Student: The target is a DUF982 domain-containing protein from an unclassified Rhizobium, possibly just one domain of it: MGEVVAVQMKAHWSMPVSITTPQRLIKVVRGPEEAHAALMHAWPDGVHRDRFLSAKRACIAALCGRQTPQYARTMFVYACQEARIPYREGNLPL

The starting design is a 65-residue minibinder: QEEENAFTNPNPNTTDDIIRAMIEFAKKLIKYILEAAESGDDEAAKHYLSLLEDVLDLIKEALKN

Predicted structure:
């Protein structure tokens, strides 16, 4: 009897955030773990400022269960604005 | 600067509660790193280690306050 283990290790946002990386690749960010990875690996050099740091903290706090995933999403969007990273909130399936 | 802002933390917790939560998450990350190392998955181990380093930095910052 194969049982699918429901591994809900990360909370996913109901509305993802798609970003365009500095390498011009589209990355769909669906929750705090993916957002943290984007902040660590897809962010432009020289734009690690207040909102970048707040987003990293919020993503870690959400992963630790100390903050809501939605708050981490809000902070991630602010970090995109600060870094001038093109983004689209996932209210469009395209 | 500004007073502590409830909007930045809708369920405000003490600094100790936040540090304890980060420590528990770090323990999970260490377990994932060990599992990745045992299976030879170096990419997963590097990923979890990078995340752990950030968590430890945040714990250090919280302990300075």
């Amino acid at each position: 009897m194969g049982e699918v283990v429901a591994v809900q290790m990360k909370a996913h946002w109901s509305m993802p955030v798609s970003i365009t990386t500095p390498q011009r690749l589209i990355k769909v960010v669906r929750g705090p773990e993916e957002a943290h990875a984007a902040l660590m690996h897809a962010w432009p050099d020289g734009v690690h400022r207040d909102r970048f740091l707040s987003a990293k903290r919020a993503c870690i706090a959400a992963l630790c269960g100390r903050q809501t995933p939605q708050y981490a999403r809000t902070m991630f969007v602010y970090a995109c604005q600060e870094a001038r990273i093109p983004y689209r909130e996932g209210n469009l399936p395209l | 600067q500004e007073e502590e802002n409830a909007f930045t933390n809708p369920n405000p917790n003490t600094t100790d509660d936040i540090i304890r939560a980060m420590i528990e998450f770090a323990k999970k990350l260490i377990k994932y790193i060990l599992e990745a190392a045992e299976s030879g998955d170096d990419e997963a181990a590097k990923h979890y280690l990078s995340l752990l380093e950030d968590v430890l930095d945040l714990i250090k910052e919280a302990l300075k306050n």

How does it sit on the target?

Tutor: It leans on two helices. In helix 1, A21 rests against target R66, M22 against I60 and C64, F25 against L63 and C64, and Y32 against M9. In helix 2, H47 hydrogen-bonds to target E33, while L51 meets H36, V55 meets I60, and L58 meets R57 and I60. Binder D54 lies against target H36, M40 and K56, with a hydrogen bond to the histidine and a salt bridge to the lysine. All structures and binding effects here are computed, not measured.

Student: What happens with D17->E/D54->W in the binder?

Tutor: D17 only grazes target R66, whereas D54 holds those links to H36 and K56. The modelled interface deteriorates, so the starting design remains the incumbent, the best so far and the base for the next variant. No reliable pose emerges, but tryptophan may be too bulky for position 54.

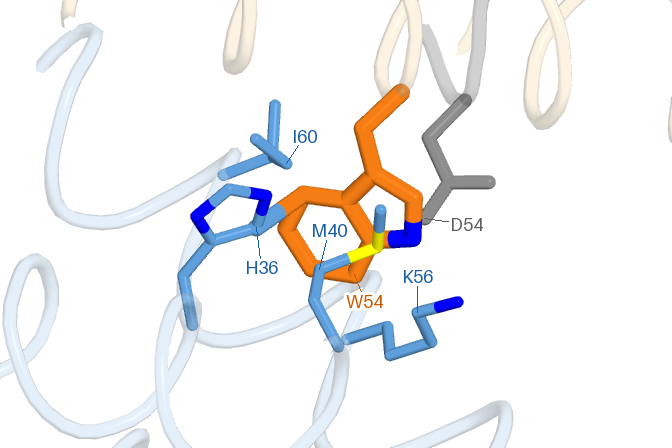
Binder D54->W, with the old side chain gray, the new one orange, and target H36, M40, K56 and I60 blue. In every panel, a dashed line is a polar contact in that particular model; the text goes by what most predictions agree on, which may be fewer bonds.

Student: And P10->W/D54->E, which keeps the charge at 54?

Tutor: P10 is a loop residue without a steady partner, and D54 pairs with target K56. This variant is predicted to destabilize the complex. Its placement is uncertain. Glutamate's extra methylene might misalign the acid, though the loop replacement could also be responsible.

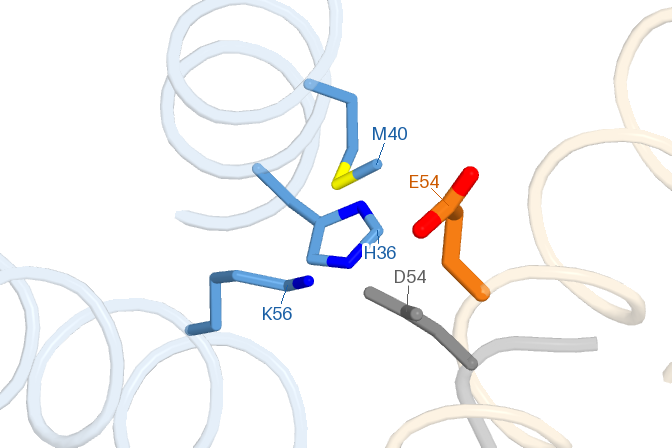
Binder D54->E beside target H36, M40 and K56.

Student: What about K46->R/H47->N in helix 2?

Tutor: K46 has no lasting contact, and H47 hydrogen-bonds to target E33. The modelled interface improves, making this the incumbent. R46 finds no steady partner and N47 only brushes target A37 and H41, but the binder shifts and its L51 gains target L63. That hydrophobic packing may be the benefit, though neither replacement can be credited alone.

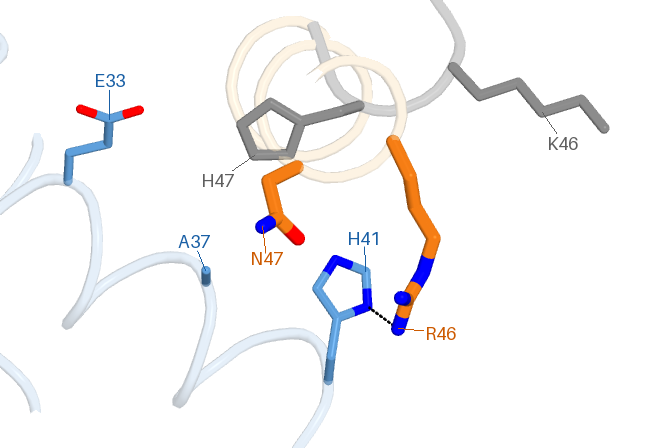
Binder K46->R/H47->N with target E33, A37 and H41.

Student: How does M22->T/K28->I/Y32->F fare in helix 1?

Tutor: In the incumbent, M22 lies against target C64 and Y32 against M9, while K28 has no regular partner. The replacements are predicted to destabilize the complex. F32 keeps target M9 and I28 stays unengaged, but T22 hardly reaches C64. A shorter, β-branched threonine plausibly gives up both packing and helix stability.

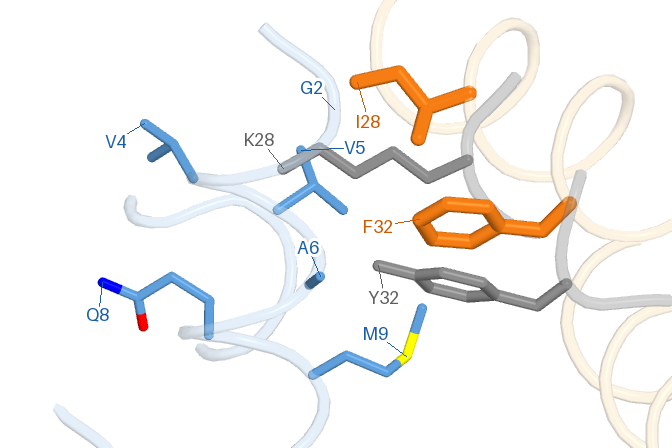
Binder K28->I/Y32->F with target V4, V5, Q8 and M9.

Student: Suppose aromatics come in through E3->F/D17->W?

Tutor: Loop residue E3 has no steady contact, and D17 skims target R66. The modelled interface holds about level, and the incumbent stays. F3 meets target A61 and R66, W17 also leans on R66, and binder Q1 reaches target Y71. However, binder M22 loses target C64. The added contacts bring no evident net gain.

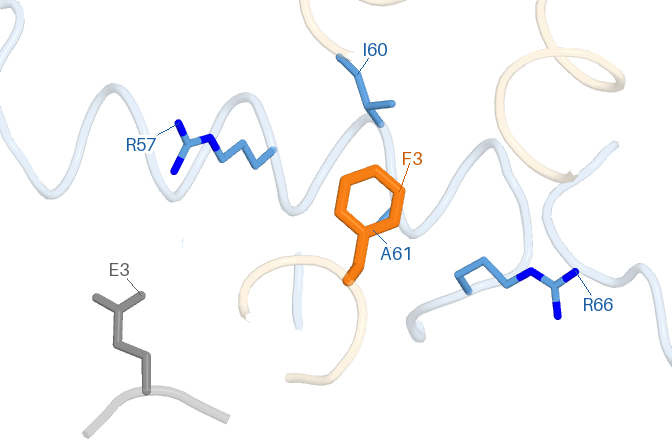
Binder E3->F near target A61 and R66, with the old binder overlaid on the new pose.

Student: What does N5->A/Y32->F/L51->E do?

Tutor: N5 is an unengaged loop residue, Y32 touches target M9, and L51 sits against H36 and L63. The modelled interface deteriorates sharply, leaving no dependable pose. A likely cause is the carboxylate at 51, since stripping water from a charge beside a hydrophobic surface is costly.

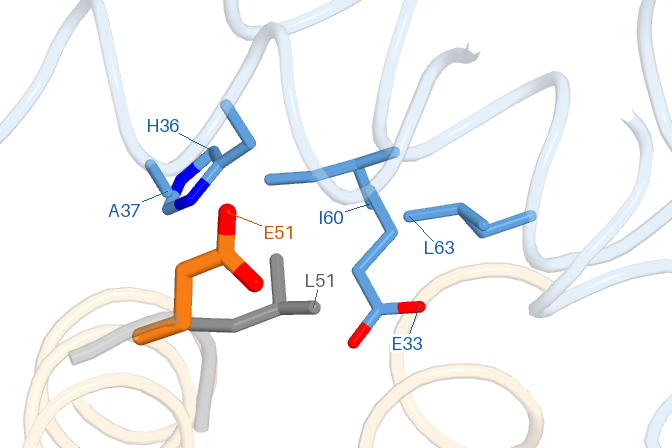
Binder L51->E, overlaid on the earlier pose, with target E33, H36 and L63.

Student: And L29->D/D54->F?

Tutor: L29 in helix 1 lightly touches target M9. D54 bonds to target H36 and K56 and now also rests on I60. The pair is predicted to destabilize the complex greatly. With no trustworthy pose, I can only infer that phenylalanine crowds the site, or that aspartate weakens helix 1.

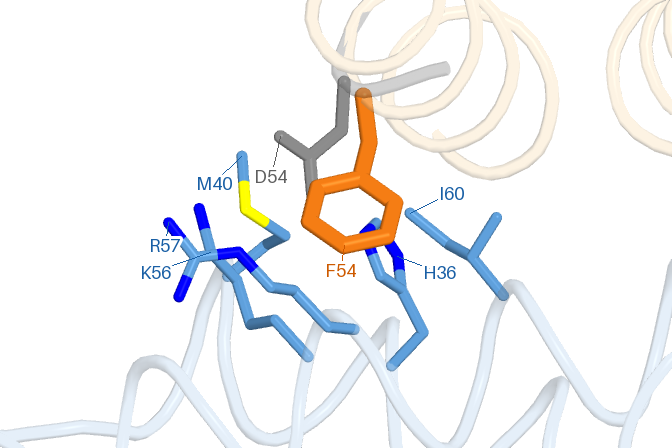
Binder D54->F, overlaid on the earlier pose, with target H36, M40, K56 and I60.

Student: What comes of F25->K/L58->T?

Tutor: F25 covers target M9, L63 and C64, and L58 lies along R57 and I60. Here the modelled interface deteriorates severely, and the binder cannot be placed with confidence. Each helix gives up a hydrophobic contact residue, so either replacement could be to blame.

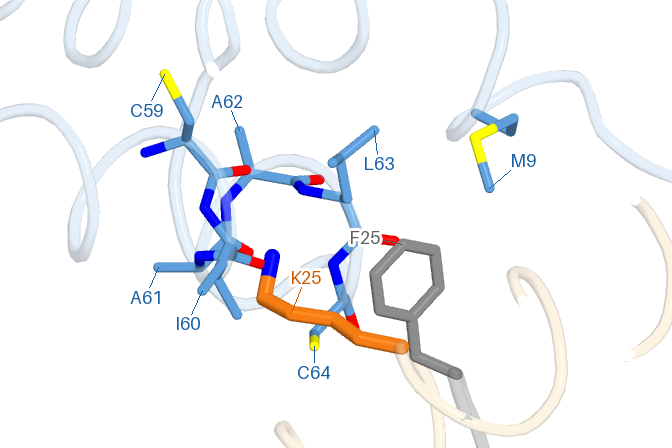
Binder F25->K, overlaid on the earlier pose, with target M9, L63 and C64.

Student: How about A6->V/D17->R/F25->M?

Tutor: A6 in the loop has no steady partner, D17 grazes target R66, and F25 occupies that patch around L63. Predicted stability is about unchanged, so the incumbent stands. M25 packs against target I60, L63 and C64, V6 brushes A61, R66 and Q67, and R17 brings a like charge near R66. Target I60 also gains binder F7 and loses binder V55. Position 25 apparently can do without a ring if it stays hydrophobic.

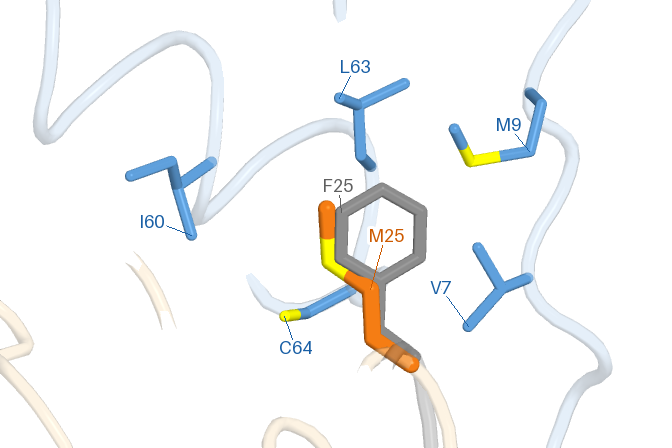
Binder F25->M with target M9, I60, L63 and C64.

Student: What is the effect of L51->N/E61->Y?

Tutor: L51 contacts target H36 and L63, while E61, further along helix 2, just reaches R57. The variant is predicted to destabilize the complex strongly, and its pose is unresolved. Asparagine is uncharged, so simply losing hydrophobic surface at 51 may be enough, although the tyrosine could contribute.

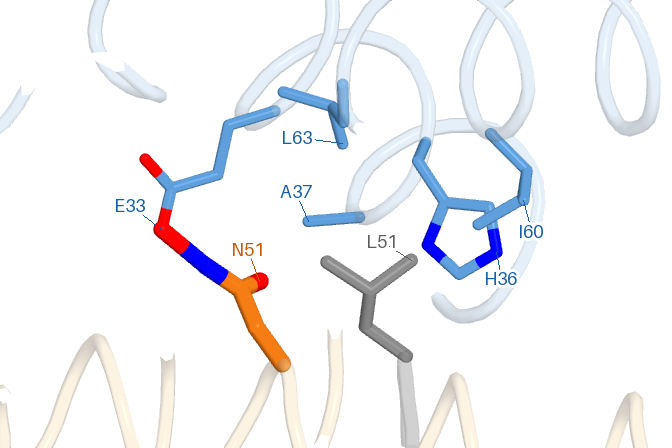
Binder L51->N with target H36, I60 and L63.

Student: Where does N5->G/A6->P/Y32->R lead?

Tutor: Neither loop residue holds the target, and Y32 rests on target M9. The modelled interface is much the same, and the variant is not carried forward. G5 and P6 remain unengaged, while R32 only skims target E33. This suggests that the tyrosine's packing is dispensable.

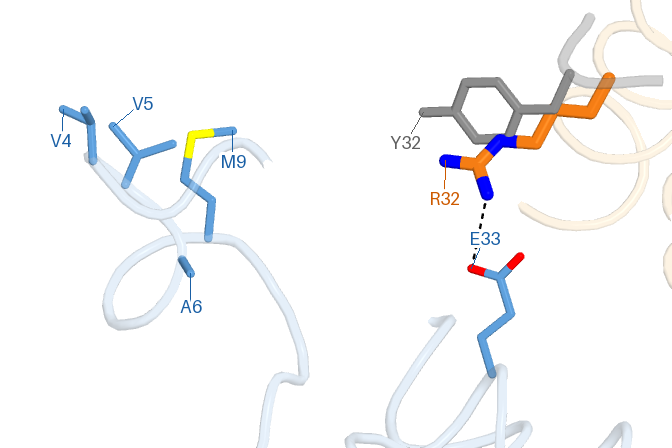
Binder Y32->R with target M9 and E33.

Student: And F25->W/E61->Q?

Tutor: F25 sits against target M9, L63 and C64, and E61 has a glancing contact with R57. The modelled interface deteriorates markedly. No credible pose shows why, but tryptophan may exceed the room available at 25. Losing the acid near target R57 could matter too.

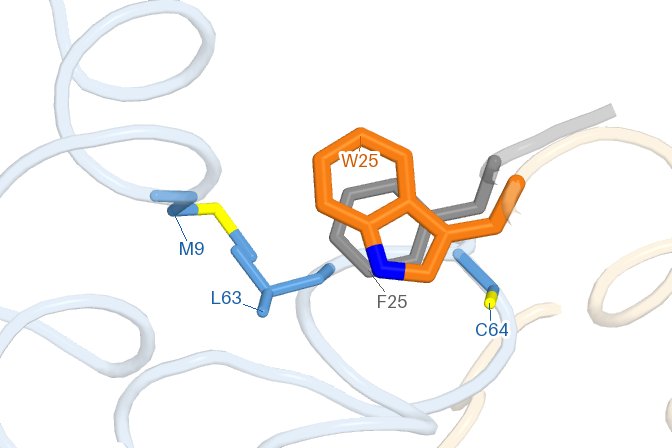
Binder F25->W with target M9, L63 and C64.

Student: What do the predictions say about F7->L/L51->R?

Tutor: Loop residue F7 has no steady contact in the incumbent, while L51 meets target H36 and L63. These replacements are predicted to destabilize the complex severely, with no settled pose. Arginine is long and charged, and so probably suits this largely nonpolar site poorly.

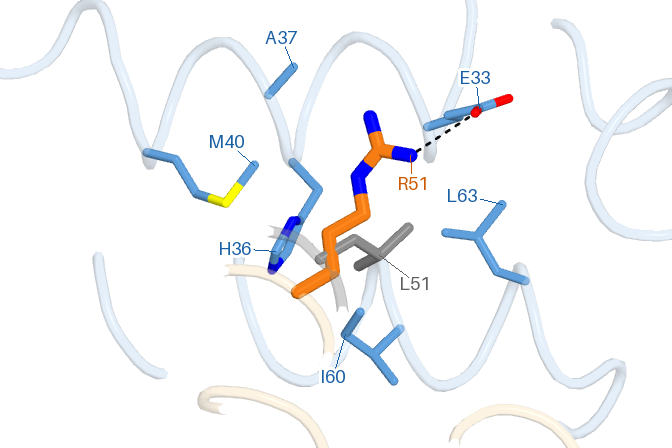
Binder L51->R with target E33, H36, I60 and L63.

Student: What about Y32->R/N47->S/D54->H?

Tutor: Y32 lies on target M9, N47 brushes A37 and H41, and D54 nestles among H36, K56 and I60. The modelled interface deteriorates greatly, and no contacts can be assigned reliably. Since Y32->R is tolerated in another variant, suspicion falls on the ring at 54, though serine at 47 is not cleared.

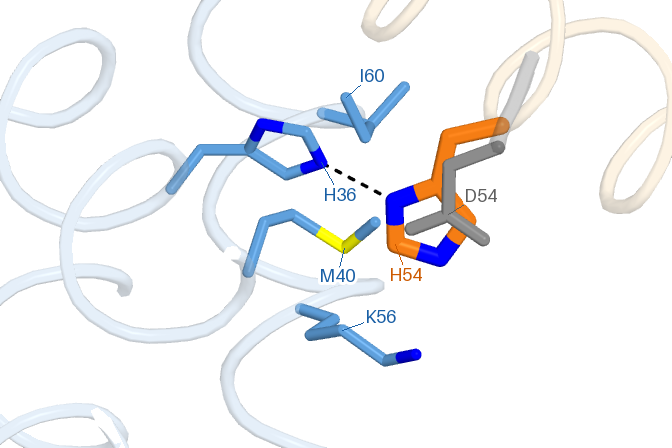
Binder D54->H with target H36, M40, K56 and I60.

Student: How does F7->M/R46->E compare?

Tutor: Neither old residue has a persistent target partner here. The complex is predicted to be about as stable as before, and the incumbent is kept. Neither new residue engages, which may explain why even a charge reversal passes quietly. Binder M22 loses target C64 at little apparent cost.

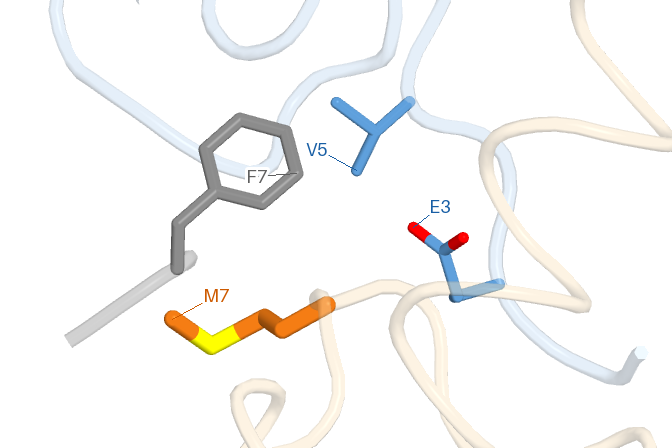
Binder F7->M with target E3 and V5, the old binder overlaid on the new pose.

Student: And E3->A/D54->S?

Tutor: E3 is unengaged, while D54 has its hydrogen bond to target H36 and salt bridge to K56. This variant is predicted to stabilize the complex and becomes the incumbent. S54 keeps the hydrogen bond and fits against target H36, K56 and I60 without the salt bridge. A3 makes no steady contact, and binder M22 loses target C64. Small size and hydrogen bonding seem to matter more than charge at 54, although A3 may share the credit.

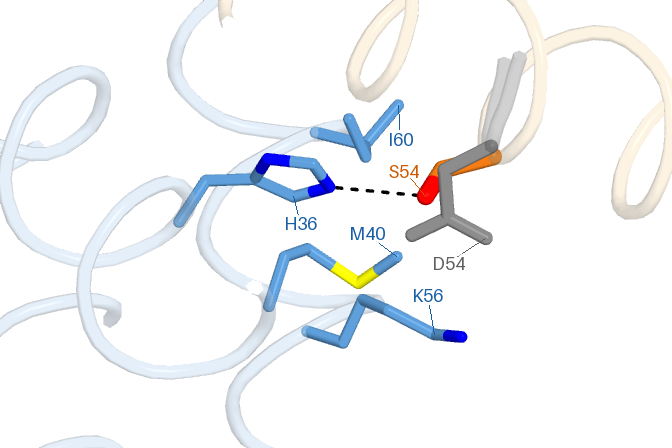
Binder D54->S with target H36, M40, K56 and I60.

Student: What follows from F25->L/Y32->R/E53->N?

Tutor: F25 touches target M9, L63 and C64, Y32 also touches M9, and E53 in helix 2 has no steady partner. The modelled interface improves, giving a new incumbent. L25 retains target L63 and C64, R32 grazes M9, and N53 stays unengaged. The binder shifts, bringing its A21 and M22 onto target C64 and its N47 onto A37. Meanwhile binder S54 leaves target I60, and binder R46 loses a hydrogen bond to target H41 present in the previous incumbent. Leucine may let helix 1 settle more snugly, but its effect is not isolated.

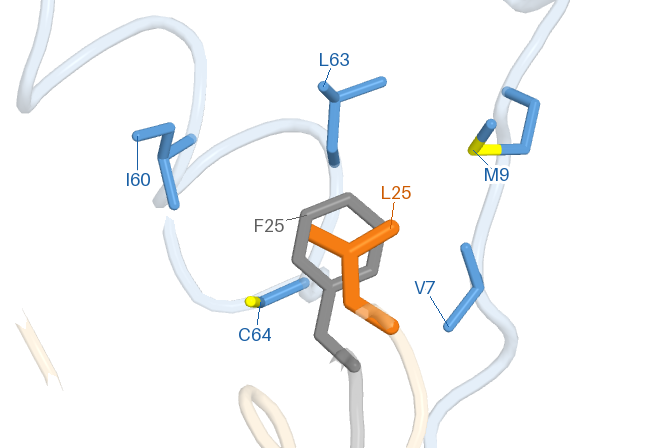
Binder F25->L with target M9, I60, L63 and C64.

Student: What happens with D17->Y/R32->E/L51->M?

Tutor: D17 and R32 lightly touch target R66 and M9, respectively, and L51 now contacts H36, I60 and L63. The combination is predicted to destabilize the complex. Y17 still only skims target R66, E32 has no steady partner, and binder K28 picks up target M9. M51 keeps target H36 and L63 but trades I60 for E33, possibly a poorer match for a nonpolar side chain.

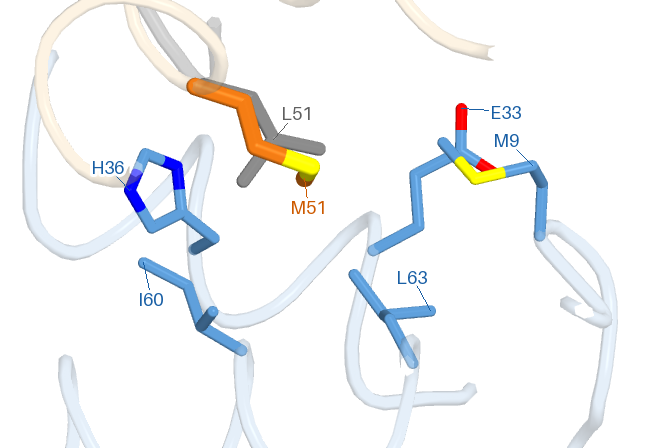
Binder L51->M with target E33, H36, I60 and L63.

Student: Which design is best overall?

Tutor: The one carrying E3->A/F25->L/Y32->R/K46->R/H47->N/E53->N/D54->S: QEAENAFTNPNPNTTDDIIRAMIELAKKLIKRILEAAESGDDEAARNYLSLLNSVLDLIKEALKN

Its modelled interface improves greatly on the start and is predicted with confidence.

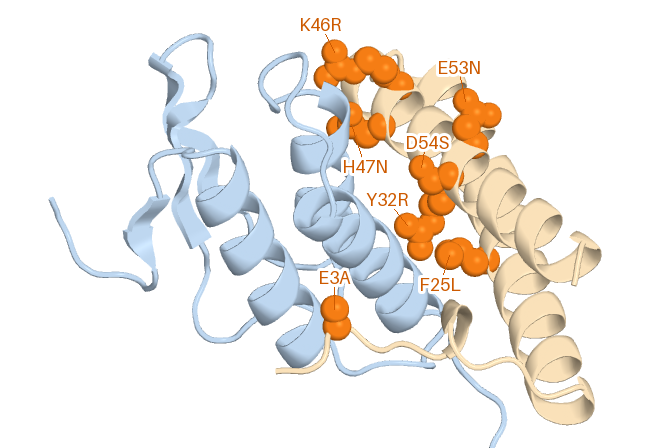
The whole final complex, with the target pale blue, the binder pale orange, and side chains that differ from the start as orange spheres.

Student: So what does this target want from a binder?

Tutor: The predictions favor hydrophobic cover over target I60, L63 and C64, supplied by binder A21, M22, L25, L51, V55 and L58, with F7 joining from the loop and L29 covering target M9. Polar links surround that patch. Binder Y48, S50 and S54 hydrogen-bond to target E33, H41 and H36, respectively, binder E61 forms a salt bridge with target R57, and the backbone of binder E2 and A3 bonds to target Y71.

Because the replacements come in groups, preferences at single positions are inferences. The predictions favor leucine at 51, a moderately sized hydrophobic residue such as leucine at 25, and a small hydrogen-bonding residue such as serine at 54, with more freedom at 32 and 46. They argue against charged or polar residues at 51, lysine or tryptophan at 25, and side chains larger than aspartate at 54.